Side-chain substitutions in a minibinder against elongation factor 1-beta

The binder covers a patch of strands and loops on elongation factor 1-beta from Methanomassiliicoccales. One side of the patch is hydrophobic and includes a loop phenylalanine, while the other carries acidic and amide side chains.

Target sequence: MGTVAATYSLMPEDTEFDFQALIAQLPSLVPANVKVAKAEIKPLAFGLKKLETAFVMEDAPGLVDKLEEALRAVPGIQNVETEQVSLL

The starting binder has 68 residues in three helices: PSYREFEDLLREGARDPRYRREMEYRLRQLEDFIREARNGELSREKARGRLETFYKVFRKRVEEIENQ

Modelled complex:
């Protein structure tokens, strides 16, 4: 019976990845009952940028895992780093 | 990949005069990244994941240069 906030950094396969398109798709891409709280394009290195994105959801069994699976499945995303997962 | 493998990729790319300046710049960026990782500014797991990402991107770049 709690609320989970989770923040990730999504890192692309190449320098030409369309982060704006990804941001627009996030609400339909994430599992039901997961809300997008933040999405910011930030510099990374080597000519790459990353997407720092945060989500809010109920503390339900397996929901964070489903979210992470969906993020890792995004075409063109090479790596997903977990920055923070917290009970609110 | 290892840092040495990545360095070798960048040095190989730098042998082409058309792209040498770019590859030498990236080599310096790699050296800075290695220093940051050694100083504990990044966890080992994150450093490893980022290294893999950077390597894959620049492996494609080197292959593009070789096909030109």
């Amino acid at each position: 019976m709690g609320t989970v906030a989770a923040t990730y950094s999504l890192m692309p396969e190449d320098t030409e990845f369309d982060f704006q398109a990804l941001i627009a798709q996030l609400p339909s891409l994430v599992p039901a009952n997961v809300k997008v709280a933040k999405a910011e394009i930030k510099p990374l290195a080597f000519g790459l940028k990353k997407l720092e994105t945060a989500f809010v959801m109920e503390d339900a069994p397996g929901l964070v895992d489903k979210l992470e699976e969906a993020l890792r499945a995004v075409p063109g995303i090479q790596n997903v780093e977990t920055e923070q997962v917290s009970l609110l | 990949p290892s840092y040495r493998e990545f360095e070798d990729l960048l040095r190989e790319g730098a042998r082409d005069p058309r792209y040498r300046r770019e590859m030498e710049y990236r080599l310096r960026q790699l050296e800075d990244f290695i220093r940051e990782a050694r100083n504990g500014e990044l966890s080992r797991e994150k450093a490893r994941g980022r290294l893999e990402t950077f390597y894959k991107v620049f492996r494609k770049r080197v292959e593009e240069i070789e096909n030109q």

All structures and effects on binding are computed estimates, untested by experiment.

At the start, binder helix 3 lies across the patch, and side chains from all three helices gather around target Phe46. Each step alters the best design so far, called the reference, and its substitutions carry forward only if the variant improves on it.

The first variant changes Phe54 to Ile in helix 3, and the predicted verdict is weaker binding. The phenylalanine rests against target Leu44, Ala45, Phe46 and Leu48, whereas isoleucine reaches only Phe46. A new backbone hydrogen bond from binder Thr53 to target Gln78 apparently cannot repay the lost hydrophobic coverage. Phe54 stays.

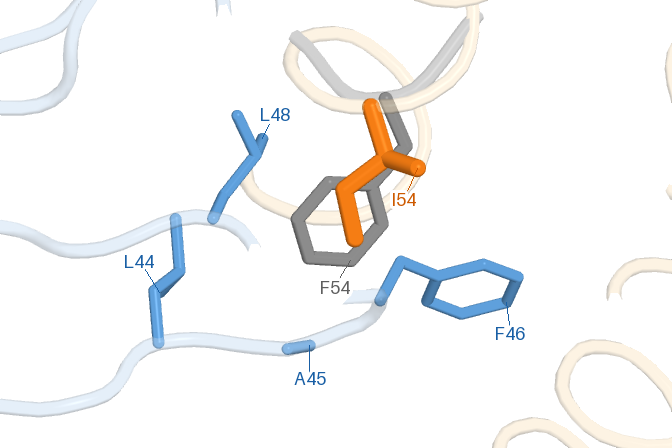
Phe54 to Ile, with the old side chain gray, the new one orange, and target Leu44, Ala45, Phe46 and Leu48 blue. Dashes in these pictures mark polar contacts in a single prediction; only those that persist from model to model count as bonds in the text.

Once Thr53 to Leu is introduced in helix 3, the binder is predicted to bind far more tightly. Threonine touches only target Gln78, while leucine also reaches Glu13 and Leu48, probably extending the hydrophobic contact beside binder Phe54. Hydrogen bonds also appear from binder Gln29 to the target Phe46 backbone, and from the binder Gly49 backbone to target Asn79. This variant becomes the reference.

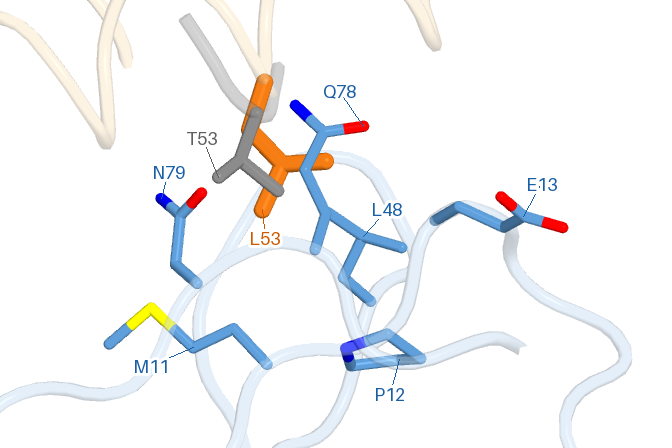
Thr53 to Leu, among target Glu13, Leu48, Gln78 and Asn79.

The thing to know about Lys56 to Leu, one turn further along, is that it greatly weakens the modeled interaction. Lysine donates a hydrogen bond to target Gln78. Leucine has no donor in its side chain and only grazes target Glu13, suggesting that this polar edge needs a polar partner. Lys56 is kept.

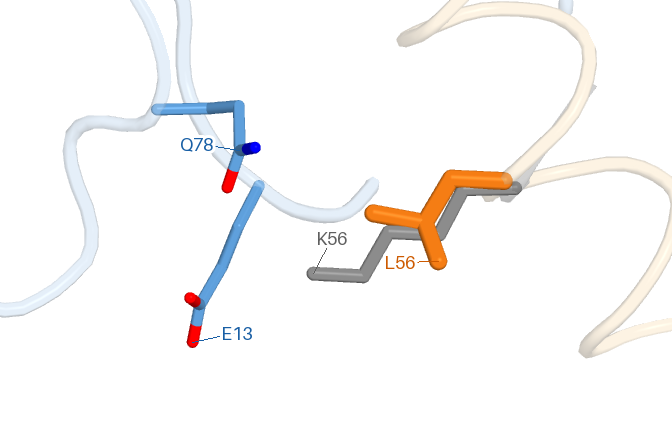
Lys56 to Leu, near target Glu13 and Gln78.

With Gly49 to Lys, Phe54 to Pro and Arg59 to Lys in helix 3, predicted binding is far weaker than for the reference. Lys49 touches target Asn79 without the former hydrogen bond, Pro54 loses target Leu44 and Ala45, and position 59 stays off the interface. Proline may also distort the helix, but the blame cannot be divided, and none of the three is kept.

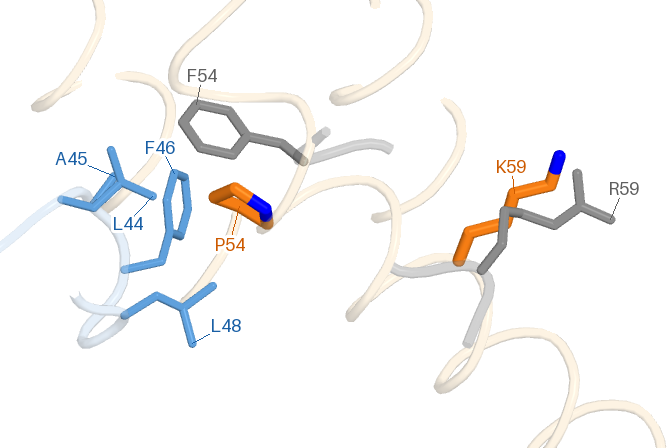
Phe54 to Pro and Arg59 to Lys, with target Leu44, Ala45, Phe46 and Leu48.

Once it carries Glu36 to Lys in helix 2, with Lys46 to Gln and Arg50 to Leu in helix 3, the binder is expected to hold the target far more loosely. In the reference, Lys46 and Arg50 form salt bridges with target Glu83 and Glu81 respectively, while binder Glu36 has no lasting contact. The variant cannot be placed reliably, so lost charge pairing is only a plausible cause. The reference stands.

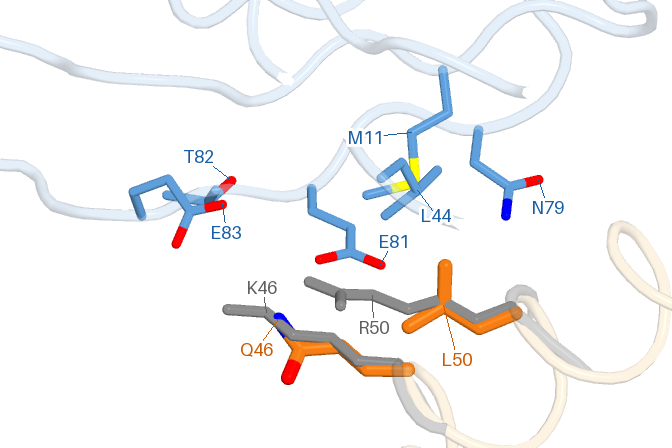
Arg50 to Leu and Lys46 to Gln, laid onto the reference pose near target Met11, Glu81, Thr82 and Glu83.

The next variant changes Leu53 to Ile, and the computed verdict is destabilizing for binding. Isoleucine keeps target Gln78 but trades Glu13 and Leu48 for Met11 and Asn79, and binder Gln29 loses its hydrogen bond. Since the two side chains are hydrophobic isomers, the difference probably lies in where they branch. Leu53 stays.

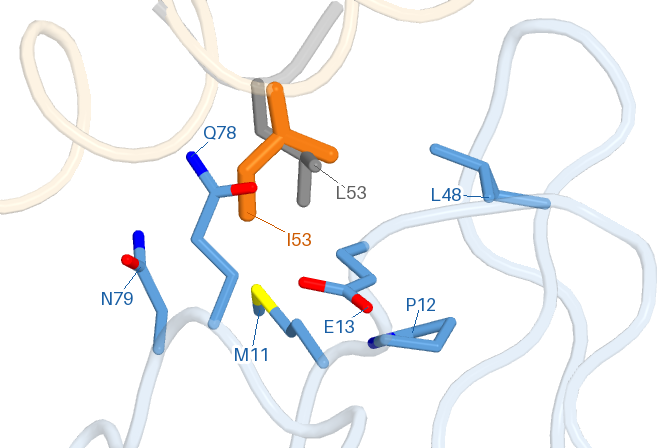
Leu53 to Ile, among target Met11, Glu13, Leu48, Gln78 and Asn79.

Once Arg26 to Gln, Gln29 to Leu and Phe54 to Trp are introduced, the design becomes a far weaker binder in the prediction. All three original residues, the first two from helix 2, touch target Phe46. The changes may disrupt the enclosure around that ring, but no dependable model of the complex shows how. All are dropped.

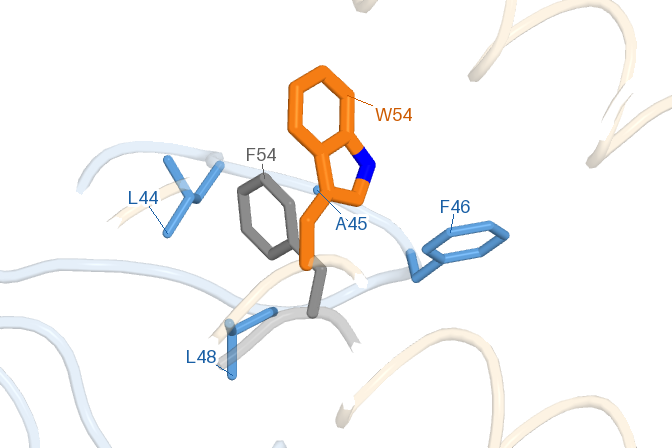
Phe54 to Trp from this combined variant, with target Leu44, Ala45, Phe46 and Leu48.

The thing to know about Leu53 to Lys is that it sharply weakens the predicted interaction. Leucine lies against target Glu13, Leu48 and Gln78, whereas the lysine variant finds no convincing placement. Despite the nearby glutamate, a charge is probably costly to bury beside target Leu48. The reference keeps leucine.

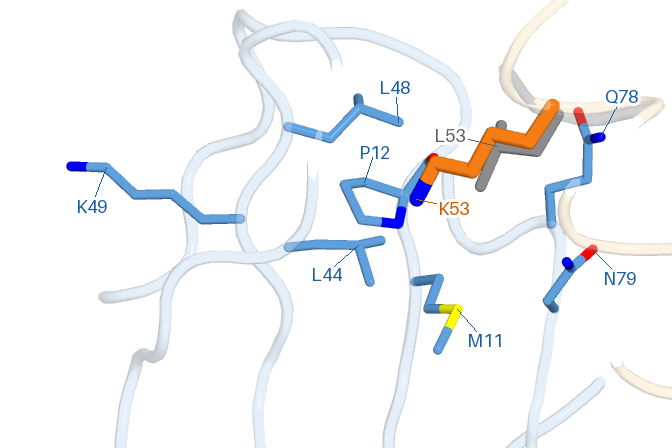
Leu53 to Lys, laid onto the reference pose near target Met11, Leu48, Gln78 and Asn79.

With Phe54 to Trp alone in place, computed binding is far weaker than for the reference. The new contacts are uncertain, but the larger ring may not fit where phenylalanine meets target Leu44, Ala45, Phe46 and Leu48. This substitution could by itself account for the earlier loss in combination, and it is again set aside.

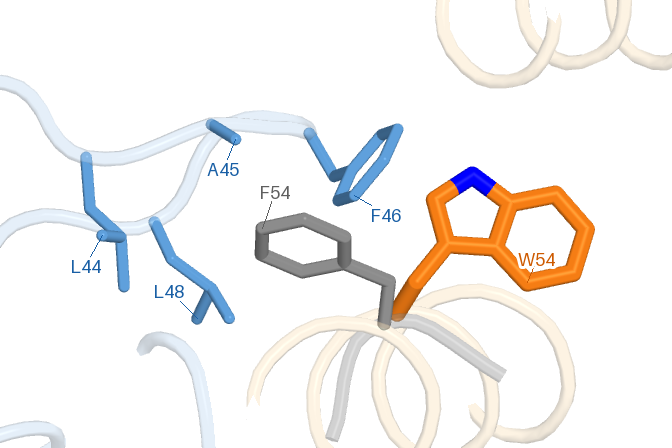
Phe54 to Trp alone, beside target Leu44, Ala45, Phe46 and Leu48.

Once helix 1 takes Phe6 to Val, the binder is predicted to bind about as before. Valine loses touch with target Phe46, while binder Phe58 comes into contact with it, perhaps compensating. The binder's Gln29 hydrogen bond and Arg50's contact with target Met11 also disappear without clear net cost. The reference is unchanged.

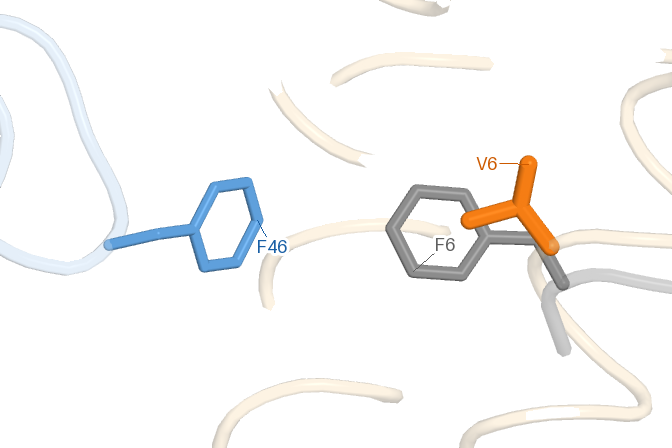
Phe6 to Val, with target Phe46.

Another variant combines Lys46 to Arg, Glu52 to Arg and Leu53 to Lys in helix 3, and the predicted verdict is strongly destabilizing for binding. Its bound position is unresolved. Binder position 46 keeps the charge that pairs with target Glu83, and binder Glu52 only brushes target Gln78, so suspicion falls on Lys53, which is damaging alone. Nothing carries forward.

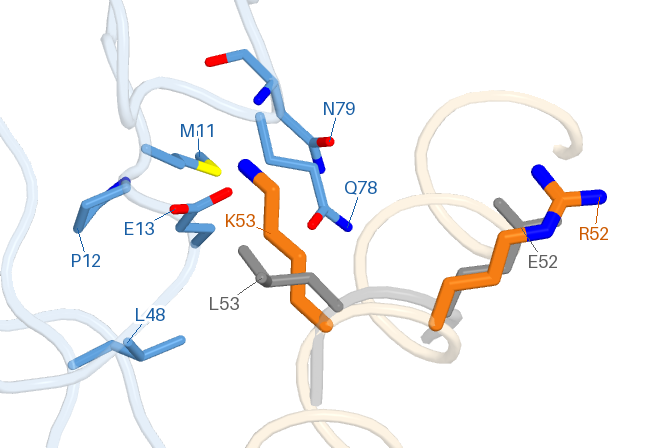
Leu53 to Lys and Glu52 to Arg, laid onto the reference pose near target Glu13, Leu48 and Gln78.

Once Arg50 to Glu is introduced, the binder is expected to bind far more weakly. Arginine lies against target Met11 and forms a salt bridge with target Glu81. Reversing the charge probably turns attraction into repulsion, although the variant gives no trustworthy arrangement to inspect. Arg50 stays.

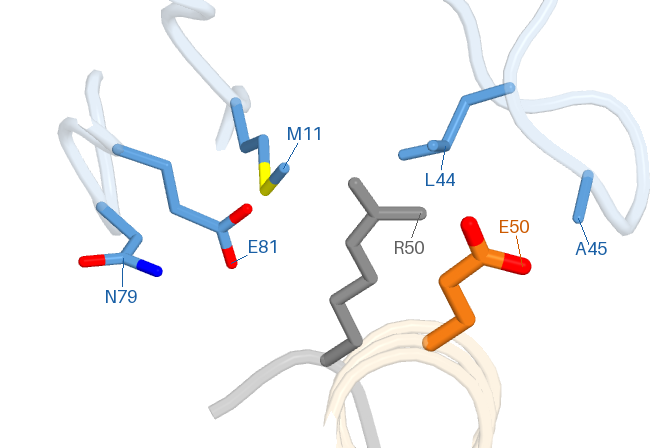
Arg50 to Glu, near target Met11, Asn79 and Glu81.

The thing to know about Phe54 to His is that it greatly weakens the computed interaction. Histidine is aromatic, but smaller and more polar, and is likely a poor match for the hydrophobic target residues that phenylalanine covers. Its own contacts cannot be established, and Phe54 is retained.

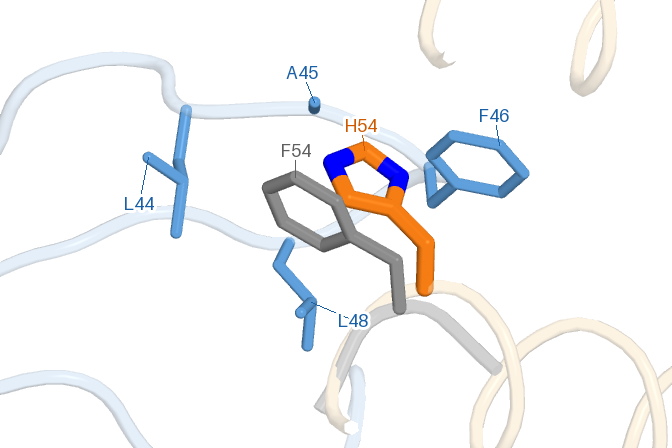
Phe54 to His, laid onto the reference pose beside target Leu44, Ala45, Phe46 and Leu48.

With Gly49 to Asn in place, predicted binding is about the same as for the reference. The hydrogen bond to target Asn79 comes from the binder backbone and survives, which may explain the tolerance. Binder Phe58 gains contact with target Phe46 without evident benefit, and Gly49 remains.

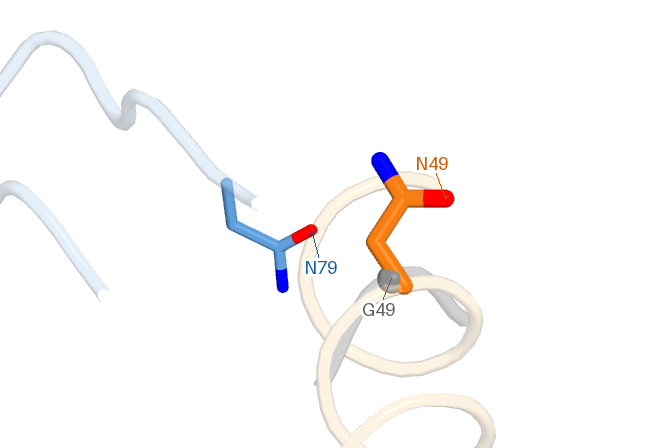
Gly49 to Asn, beside target Asn79.

Once helix 3 carries Arg50 to Trp, Phe54 to Met and Lys60 to Tyr, the binder is predicted to bind far more loosely. The variant gives up both the charge facing target Glu81 and the ring on the hydrophobic patch, whereas binder Lys60 only skims target Glu13 and Asp14. The first two losses seem the likelier causes, but no reliable complex emerges. The reference stands.

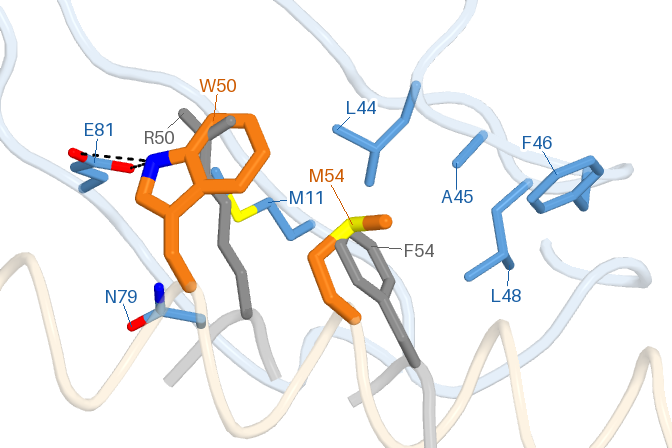
Arg50 to Trp and Phe54 to Met, with target Met11, Leu44, Phe46, Leu48 and Glu81.

The next variant combines Phe6 to Met, Gln29 to Glu and Lys46 to Gln, one in each helix, and the computed verdict is stabilizing for binding. Met6 still touches target Phe46, and Glu29 preserves the contacts with target Ala45 and Phe46, including the backbone hydrogen bond. Gln46 stays against target Glu81 but loses the Glu83 salt bridge and a hydrogen bond to the Thr82 backbone.

Binder Arg50 is no longer close to target Lys50, which may ease repulsion. Still, the contacts do not clearly explain the gain, and no single substitution can claim it. All three enter the reference.

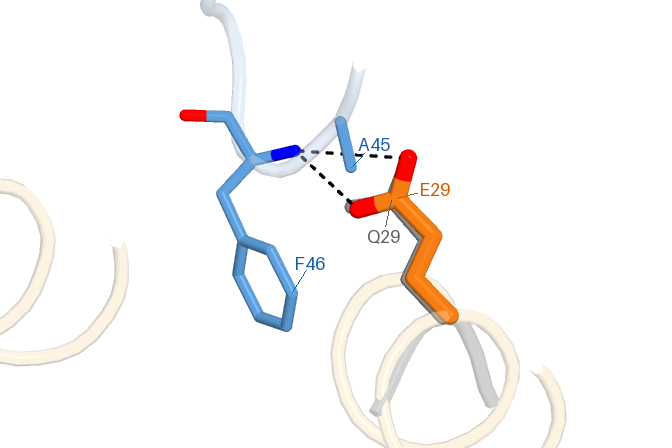
Gln29 to Glu, beside target Ala45 and Phe46.

Once Arg50 to Leu, Arg59 to Lys and Glu64 to Lys are introduced in helix 3, the modeled binder becomes far weaker. Binder positions 59 and 64 make no persistent contact in the reference, so losing Arg50's salt bridge to target Glu81 is the likeliest cause. The variant has no clear bound arrangement to confirm this, and it is dropped.

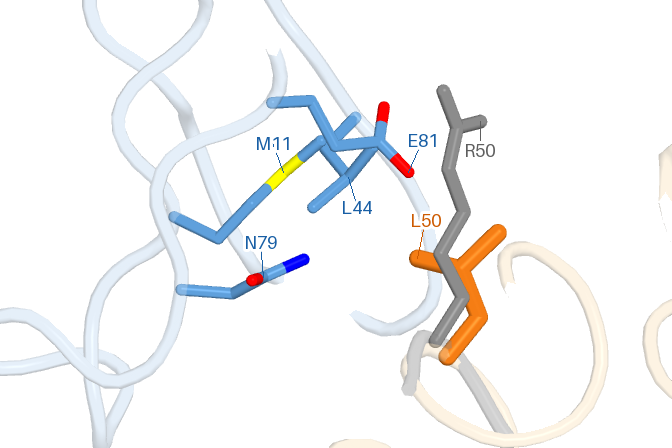
Arg50 to Leu, near target Met11, Leu44, Asn79 and Glu81.

The thing to know about Phe58 to Met, in helix 3, is that it strengthens the predicted interaction. Phe58 has no consistent target contact in the reference, whereas methionine settles against target Phe46. Its flexible chain may fit around that ring more easily than a rigid phenyl group. Met58 is kept.

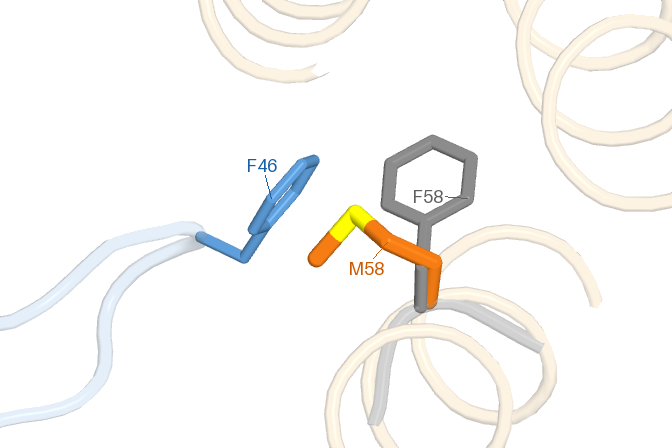
Phe58 to Met, beside target Phe46.

The best design overall carries Phe6 to Met, Gln29 to Glu, Lys46 to Gln, Thr53 to Leu and Phe58 to Met. Its interface is modeled with confidence, and its predicted binding is far stronger than at the start.

Final sequence: PSYREMEDLLREGARDPRYRREMEYRLRELEDFIREARNGELSREQARGRLELFYKVMRKRVEEIENQ

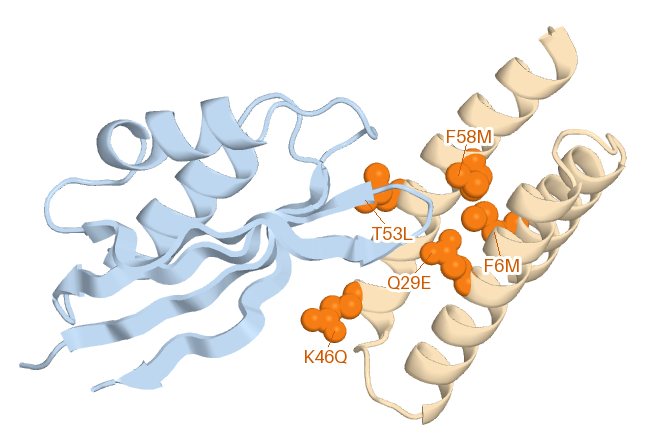
The final complex, with the target pale blue, the binder pale orange and side chains that differ from the start as orange spheres.

The predictions favor a binder that covers target Phe46 and Leu48 with closely fitted hydrophobic side chains: phenylalanine at 54 and leucine at 53, supported by Val57 and Met58. Binder Met6, Arg26 and Glu29 complete the surround of Phe46. On the polar side, they favor arginine at 50 to pair with target Glu81, and lysine at 56 to reach target Gln78 and Glu13. Binder positions 6 and 49 tolerate some change, and the salt bridge from position 46 appears dispensable.

The changes to avoid, by the same predictions, are a smaller, bulkier or more polar residue at binder position 54, a positive charge or branching next to the backbone at 53, and loss of the basic side chain at 50 or 56.